Designing a minibinder against a deazaflavin-dependent nitroreductase

The surface covered by the binder takes in the target's N-terminal helix, a short stretch of strand, neighbouring loops and parts of two later helices. The target is a deazaflavin-dependent nitroreductase from Actinomycetes, and the binder has 93 residues. Every structure and binding outcome here is computed, not measured.

Target sequence: MSMPGDIREINRSVIEEFRANGGVVTQLGLENTRVVLLTTTGVKTGLPRTTPLGCFEDGPGRVFVWASAMAAPAHPAWYRNLAANPRVTIELGTGSGTVEHYEAIATTAEGAERERLLGVLKEARPHIAAHQDRTDREIPVVVVEYRSQAT

Starting binder: EKKRASNLNERELRIFIRKMEEFVDMFIELYNYLDPDDDDGDEDEEEILEELAKNLIKEILTFMNSIDPDVFEYFKSYFDFLKKFLKLFLDHQ

Here is the predicted structure of the unmutated complex.
């Protein structure tokens, strides 16, 4: 099994635990990480692609994620997918042993909102915020708004 | 009677916990770099993934070499994830 193949199997295993365990993932040291499942539309295939992501709460019905990919020179696949199609779904644990599913909109934060969220990120995870200094890529901050469609 | 790992300072333990959380954060970013079910096989993206993994492993090994052995008893789950990640890398060397 190649390194990329092994990583994909780990992602599959994390997704399975998340769904079976009410959104709580304990493998691989993740028990203290707020994990969500984000499902995007693959840019090449049009098929749904589910990715476990660490996220940050930003008020009711709102989380954000930072697409730093350890300061990689290229955007991660999940970001490229949502940049092409911002209609996503998100799965979150309720804290009561169940998983809730929402249709959501994923948008790249700009301007004052980007600066505010970078401030939150720098306070919470300075090592991740510092990744911007190690790449020429402007690392996106992605806001996922997952309130139900109340007409 | 092992109240704390040899009377380690609570601040030192908090610094250790934060460092371990940093590794977990970076590990999940590594997980989701490629599309999980994409069989695209882009050689450039796979090469980037391997370099990211190598860099994370170097940081983990540097940190593990600095760890007070008395700390291990408090953070077993974090060390279990580090062992799994290192095994993944070593199996592909």
């Amino acid at each position: 099994m190649s390194m990329p193949g092994d990583i994909r199997e780990i992602n599959r295993s994390v997704i399975e635990e998340f769904r079976a365990n009410g959104g709580v993932v304990t493998q691989l040291g993740l028990e203290n990480t707020r994990v969500v499942l984000l499902t995007t539309t693959g840019v090449k295939t049009g098929l749904p692609r589910t990715t476990p992501l660490g996220c940050f709460e930003d008020g009711p019905g709102r989380v954000f994620v930072w697409a730093s990919a350890m300061a990689a020179p290229a955007h991660p696949a999940w970001y490229r997918n949502l940049a092409a199609n911002p209609r996503v779904t998100i799965e979150l644990g309720t804290g009561s042993g169940t998983v809730e599913h929402y249709e959501a909109i994923a948008t790249t934060a700009e301007g004052a909102e980007r600066e505010r969220l970078l401030g939150v990120l720098k306070e919470a995870r300075p090592h991740i915020a510092a990744h911007q200094d190690r790449t020429d890529r402007e690392i996106p901050v992605v806001v996922v708004e997952y309130r139900s469609q109340a007409t | 009677e092992k109240k704390r790992a040899s009377n380690l300072n609570e601040r030192e333990l908090r610094i250790f916990i934060r460092k371990m959380e940093e590794f977990v954060d970076m590990f999940i970013e590594l997980y989701n770099y490629l599309d999980p079910d994409d069989d695209d096989g882009d050689e450039d993206e796979e090469e980037i993934l391997e370099e990211l993994a190598k860099n994370l492993i170097k940081e983990i090994l540097t940190f593990m070499n600095s760890i007070d052995p008395d700390v291990f008893e408090y953070f077993k789950s974090y060390f279990d994830f580090l062992k799994k990640f290192l095994k993944l890398f070593l199996d592909h060397q």

Each design mutates the template, the best binder so far, and is compared with it. Mutated residues always belong to the binder.

The first design changes Glu29 to Val and Asp38 to Asn. Glu29, in helix 2, hydrogen-bonds to target Ser68 and the Met70 backbone, while the backbone of loop residue Asp38 bonds to target Arg8. Does the variant retain, exceed or fall short of the template's binding?

Prediction: It falls short, with no reliable placement on the target. Valine cannot make the glutamate's hydrogen bonds, though either mutation could be responsible.

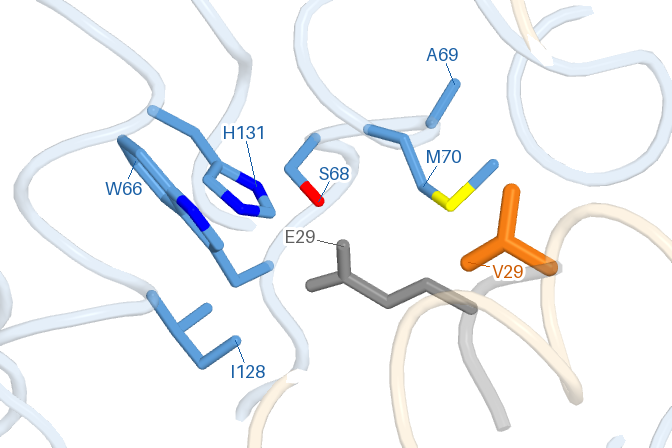
Glu29 to Val near target Trp66, Ser68 and Met70, with the old side chain gray, the new one orange and target residues blue. These views use one predicted model apiece and draw its polar contacts as dashes; the text counts only contacts that most of the models share.

Glu22, in helix 2, rests against target His127. Does Glu22 to Arg give a stronger binder, a weaker binder or no change?

Prediction: A weaker binder, its position uncertain. A positive charge may be unwelcome near target His127 and Arg125.

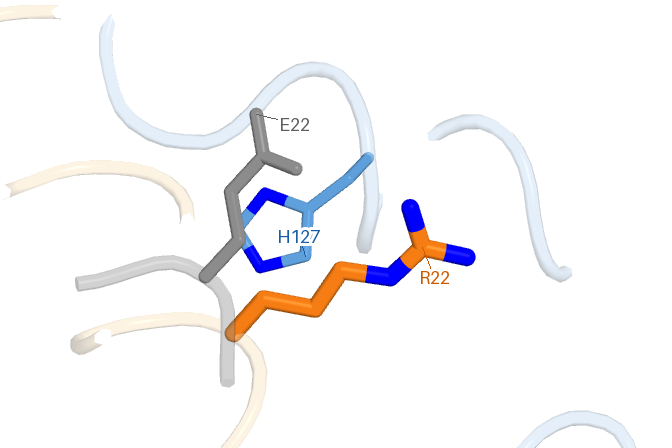
Glu22 to Arg beside target His127.

Next, Glu29 to Arg replaces the partner of target Ser68, and Glu46 to Val alters a helix 3 residue lying against target Pro4. Is this a downgrade?

Prediction: Yes, a downgrade, and the docking is unresolved. The charge reversal at 29 is a plausible cause, but the pair cannot be separated here.

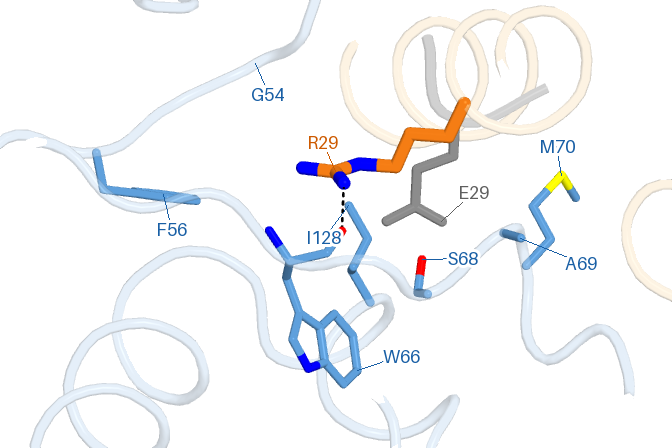
Glu29 to Arg near target Trp66, Ser68 and Met70.

Glu29 to His changes the same hydrogen-bonding position, and Glu50 to Asp shortens a helix 3 side chain touching target Met3. Does binding hold, rise or fall?

Prediction: It falls, and no dependable complex emerges. Histidine may lack the reach and charge that suit glutamate to this loop, and Asp50 may contribute.

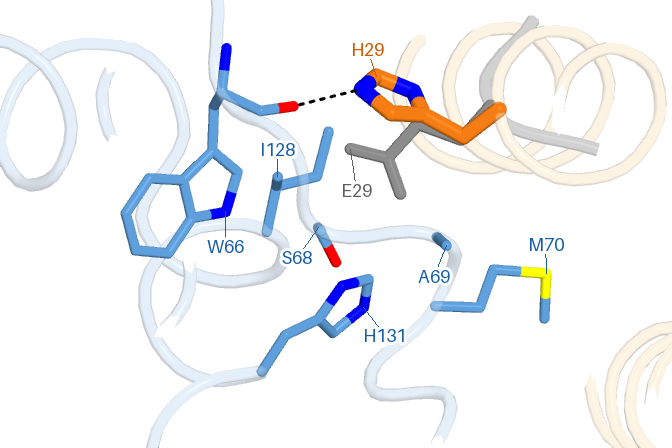
Glu29 to His near target Trp66, Ser68 and His131.

Phe27 in helix 2 and Phe81 in helix 4 both touch target Leu28. Do Phe27 to Val and Phe81 to Trp make the binder stronger, weaker or no different?

Prediction: Weaker, with a doubtful pose. Shrinking one side chain and enlarging the other may spoil their shared hydrophobic fit around the leucine.

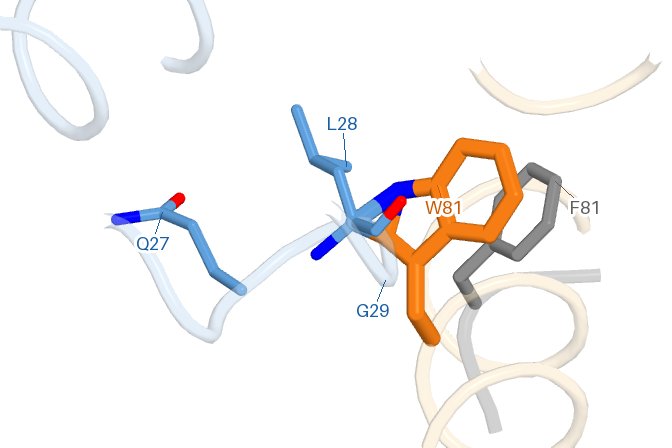
Phe81 to Trp beside target Gln27, Leu28 and Gly29.

Now Glu29 to Arg comes alone, replacing the side chain that bonds to target Ser68 and Met70. Should we count it a downgrade?

Prediction: Yes, and the binder again has no clear placement. This mutation is enough by itself, probably because arginine donates hydrogen bonds where the target loop calls for an acceptor.

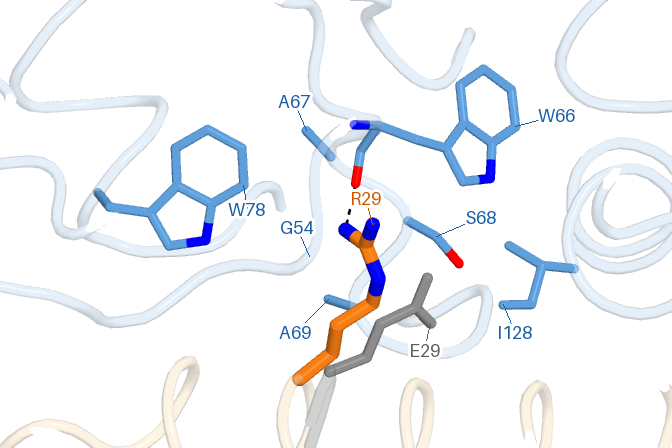
Glu29 to Arg near target Trp66, Ser68 and Trp78.

Glu22 to Arg, beside target His127, is paired with Glu29 to Leu, beside target Ser68. Does the variant match, exceed or fall short of the template?

Prediction: It falls short, without a trustworthy pose. Arg22 is already unfavorable alone, so this says little about leucine, although it cannot hydrogen-bond as glutamate does.

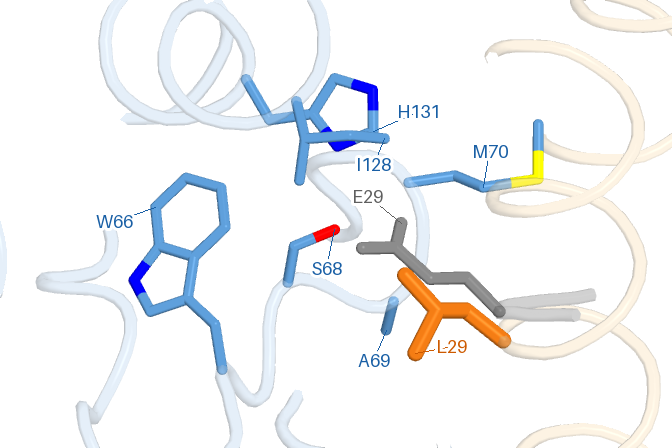
Glu29 to Leu near target Trp66, Ser68 and Met70.

Gly41 to Ile adds a side chain at a loop position with no stable target contact, and Glu46 to Met replaces the acid against target Pro4. Stronger binder, weaker binder or no change?

Prediction: A much stronger binder, which becomes the template. Ile41 and Met46 both lie against target Pro4, while binder Leu34 and Leu49 leave it and binder Pro36 gains target Ile7 and Arg8. Nonpolar cover for the proline ring likely helps, though the credit belongs to the pair.

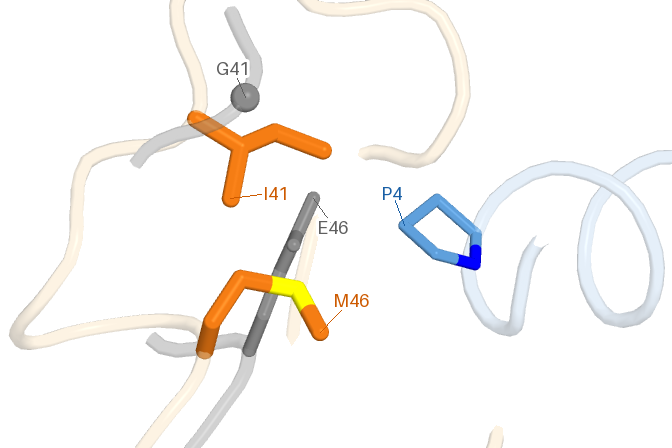
Gly41 to Ile and Glu46 to Met around target Pro4.

Leu49, in helix 3, touches target Met3 and Ile7, and His92, in helix 4, hydrogen-bonds to target Asp6 and the Met1 backbone. Are Leu49 to Asn and His92 to Leu a downgrade?

Prediction: Yes, a large one, leaving the binding mode unclear. One mutation puts a polar group against greasy residues and the other removes hydrogen-bonding ability, so either might be at fault.

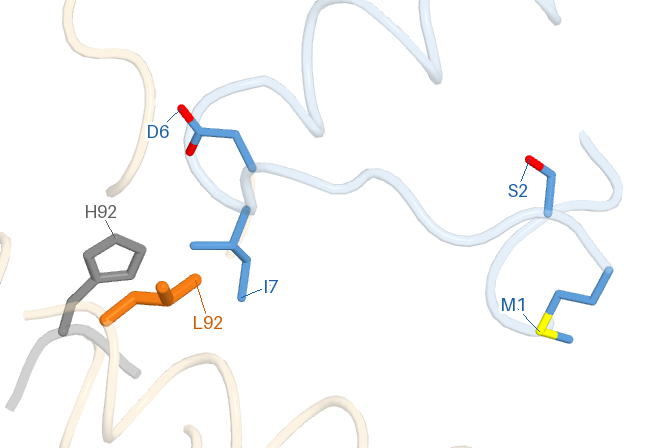
His92 to Leu near target Met1, Ser2, Asp6 and Ile7.

Glu29 to Lys and Tyr33 to Val come next. In this template Glu29 also bonds to target Trp66, and loop residue Tyr33 lies against target Ala69, Ala72 and Pro76. Is binding retained, exceeded or reduced?

Prediction: It is greatly reduced, and the pose is unreliable. Lysine cannot accept the glutamate's hydrogen bonds, and valine is probably too small to fill the ring's place.

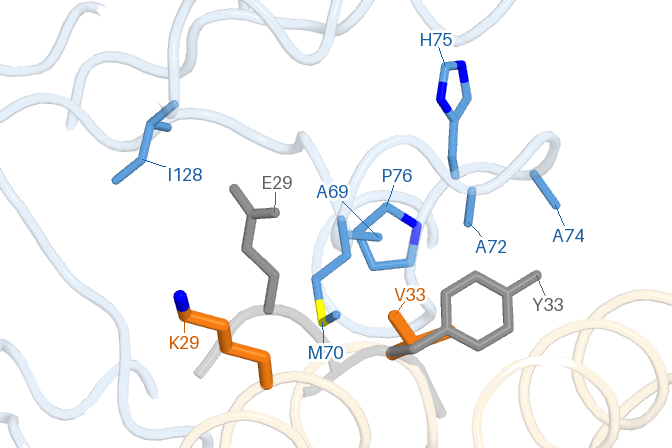
Tyr33 to Val and Glu29 to Lys near target Ala69, Met70, Ala72 and Pro76.

Glu22 to Arg, at target His127, now accompanies Asp40 to Tyr, at a loop position that only grazes target Lys44. Is the binder stronger, weaker or unchanged?

Prediction: Much weaker, with no settled placement. The charge reversal at 22 may suffice, leaving the effect of Tyr40 unknown.

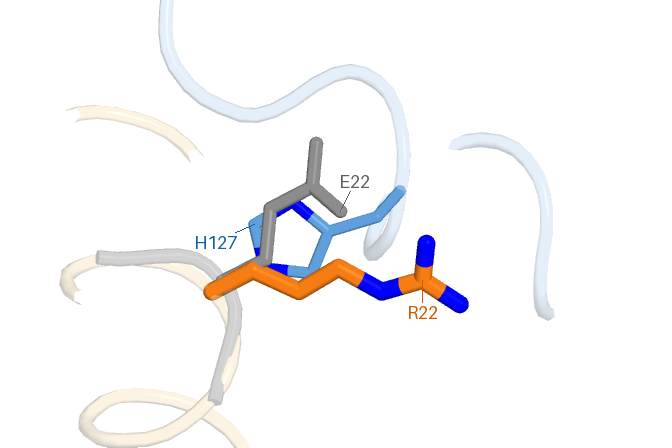
Glu22 to Arg next to target His127.

Tyr31, in helix 2, touches target Ile7, Ile10, Asn11 and Pro52, and loop residue Pro36 touches target Ile7 and Arg8. Do Tyr31 to Ser and Pro36 to Ile amount to a downgrade?

Prediction: No, essentially a lateral move, and the template stays. Ser31 gives up the ring's packing and bonds to target Asn11 through its backbone, while Ile36 keeps the proline's contacts and adds target Pro4. The gain may offset the loss, or the ring may matter little.

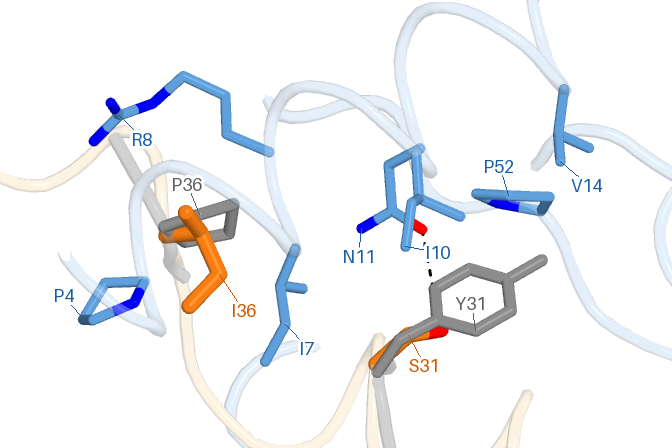
Pro36 to Ile and Tyr31 to Ser near target Pro4, Ile7, Arg8 and Asn11.

Tyr33 to Ala removes the ring beside target Ala69, Ala72 and Pro76, and Gln93 to Phe changes the last residue, which brushes target Met3. Does binding match, exceed or fall short of the template's?

Prediction: It falls far short, and the docking is uncertain. As with valine, a small residue at 33 probably leaves a gap, though neither is tested alone.

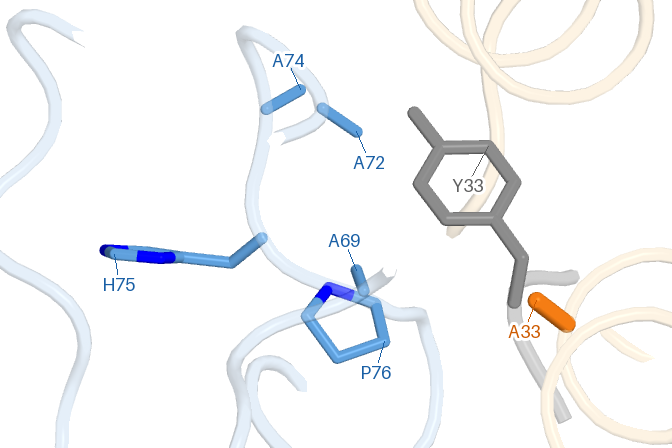
Tyr33 to Ala near target Ala69, Ala72 and Pro76, with the variant laid onto the earlier design's pose.

Loop residue Asp35 forms a salt bridge with target Arg49, and Glu45, in helix 3, pairs with target Lys44 and Arg80. Do Asp35 to Gly and Glu45 to Trp strengthen binding, weaken it or leave it alone?

Prediction: They weaken it greatly, and no convincing complex forms. Both remove an acid facing a positive patch, which is the likely cost.

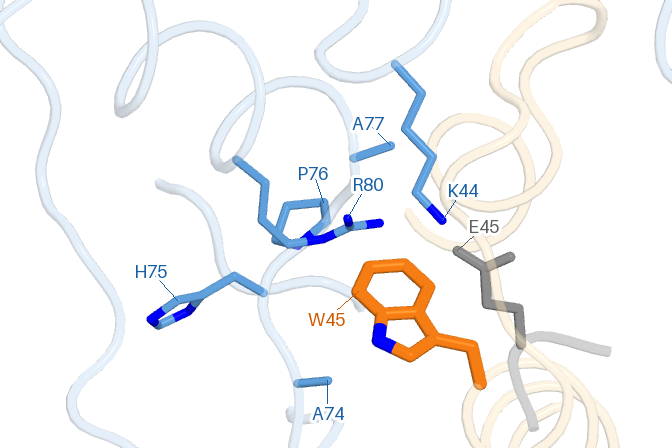
Glu45 to Trp near target Lys44, Pro76 and Arg80.

Asp35 to Thr, by itself, changes the partner of target Arg49. Is it a downgrade?

Prediction: Yes, a large one, with the pose in doubt. Threonine is polar but, like glycine, uncharged, which suggests that the salt bridge matters.

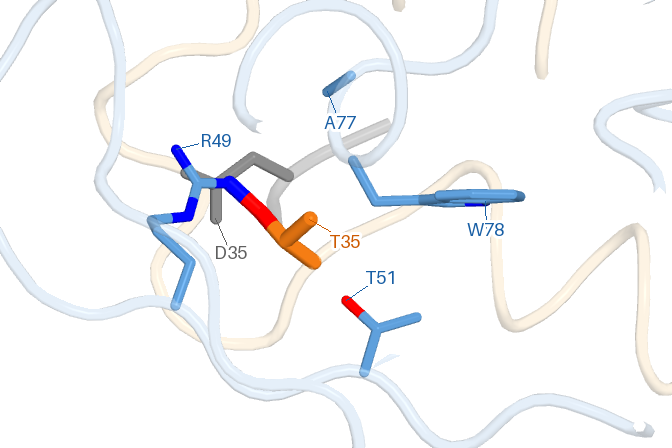
Asp35 to Thr near target Arg49, Thr51 and Trp78.

Leu88, in helix 4, lies against target Asp6 and Ile10. Does Leu88 to Asn retain, exceed or fall short of the template's binding?

Prediction: It exceeds it and becomes the template. Asn88 only skims target Asp6. Elsewhere, binder Tyr33 gains a hydrogen bond to the target Ala74 backbone, and binder Ile41 trades its Pro4 contact for a backbone bond to target Met1. A polar residue may suit the neighbouring acid, but the local contacts do not clearly explain the gain.

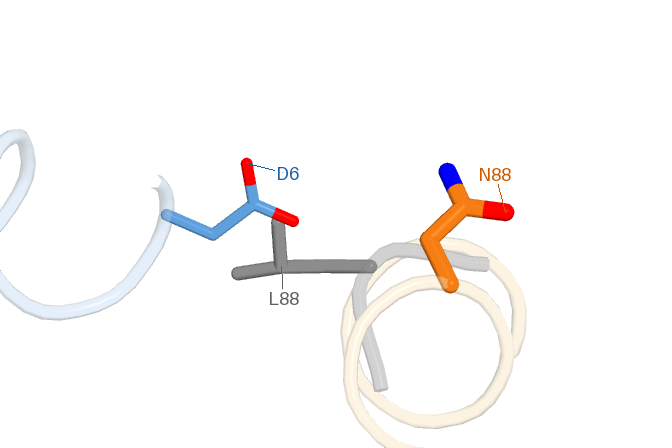
Leu88 to Asn beside target Asp6, with the old binder laid onto the new pose.

Val24 to Ser and Tyr31 to Ile both sit in helix 2, where Val24 touches target Gly29 and Leu30, and Tyr31 now touches target Ile10 and Asn11. Stronger, weaker or no change?

Prediction: Stronger, and both are kept. Ser24 hydrogen-bonds to the target Leu28 backbone, Ile31 preserves the tyrosine's contacts, and binder Ile28 gains target Pro52. The new bond may help, though neither mutation is isolated.

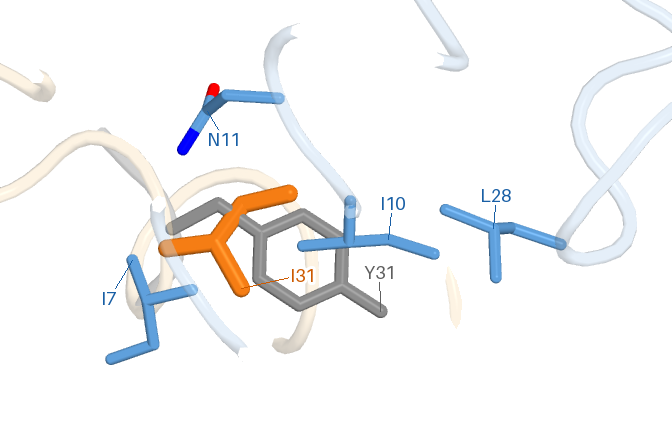
Tyr31 to Ile near target Ile7, Ile10, Asn11 and Leu28.

This last design is the best overall, carrying Val24 to Ser, Tyr31 to Ile, Gly41 to Ile, Glu46 to Met and Leu88 to Asn. It is predicted to bind far better than the start, with a confidently modelled interface.

Final binder: EKKRASNLNERELRIFIRKMEEFSDMFIELINYLDPDDDDIDEDEMEILEELAKNLIKEILTFMNSIDPDVFEYFKSYFDFLKKFLKNFLDHQ

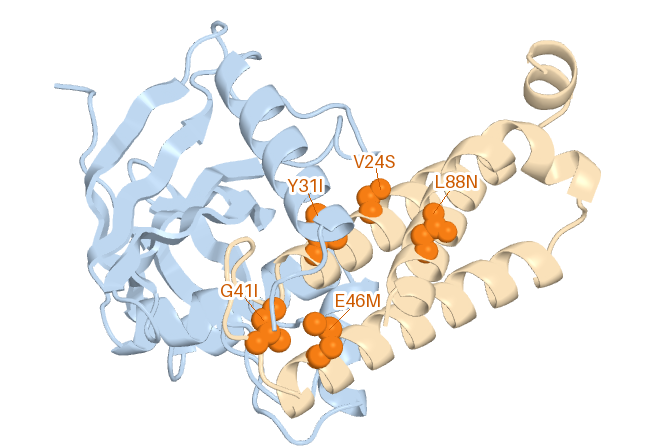
The final complex, with the target pale blue, the binder pale orange and side chains changed from the start as orange spheres.

What does this target want? The predictions favor acids at binder positions 29, to accept hydrogen bonds from target Trp66, Ser68 and the Met70 backbone, 35, to pair with target Arg49, and 22, beside target His127. Single mutations support all three, and argue against arginine at 22 or 29 and a neutral residue at 35. On evidence from paired mutations, they also favor keeping the Tyr33 ring, Glu45 at the positive patch, and the phenylalanines at 27 and 81 around target Leu28.

Along the target's N-terminus, the predictions favor nonpolar side chains at binder positions 41, 46 and, less certainly, 49, but asparagine over leucine at 88. A small hydrogen-bonding residue appears to suit 24, and 31 need not be aromatic.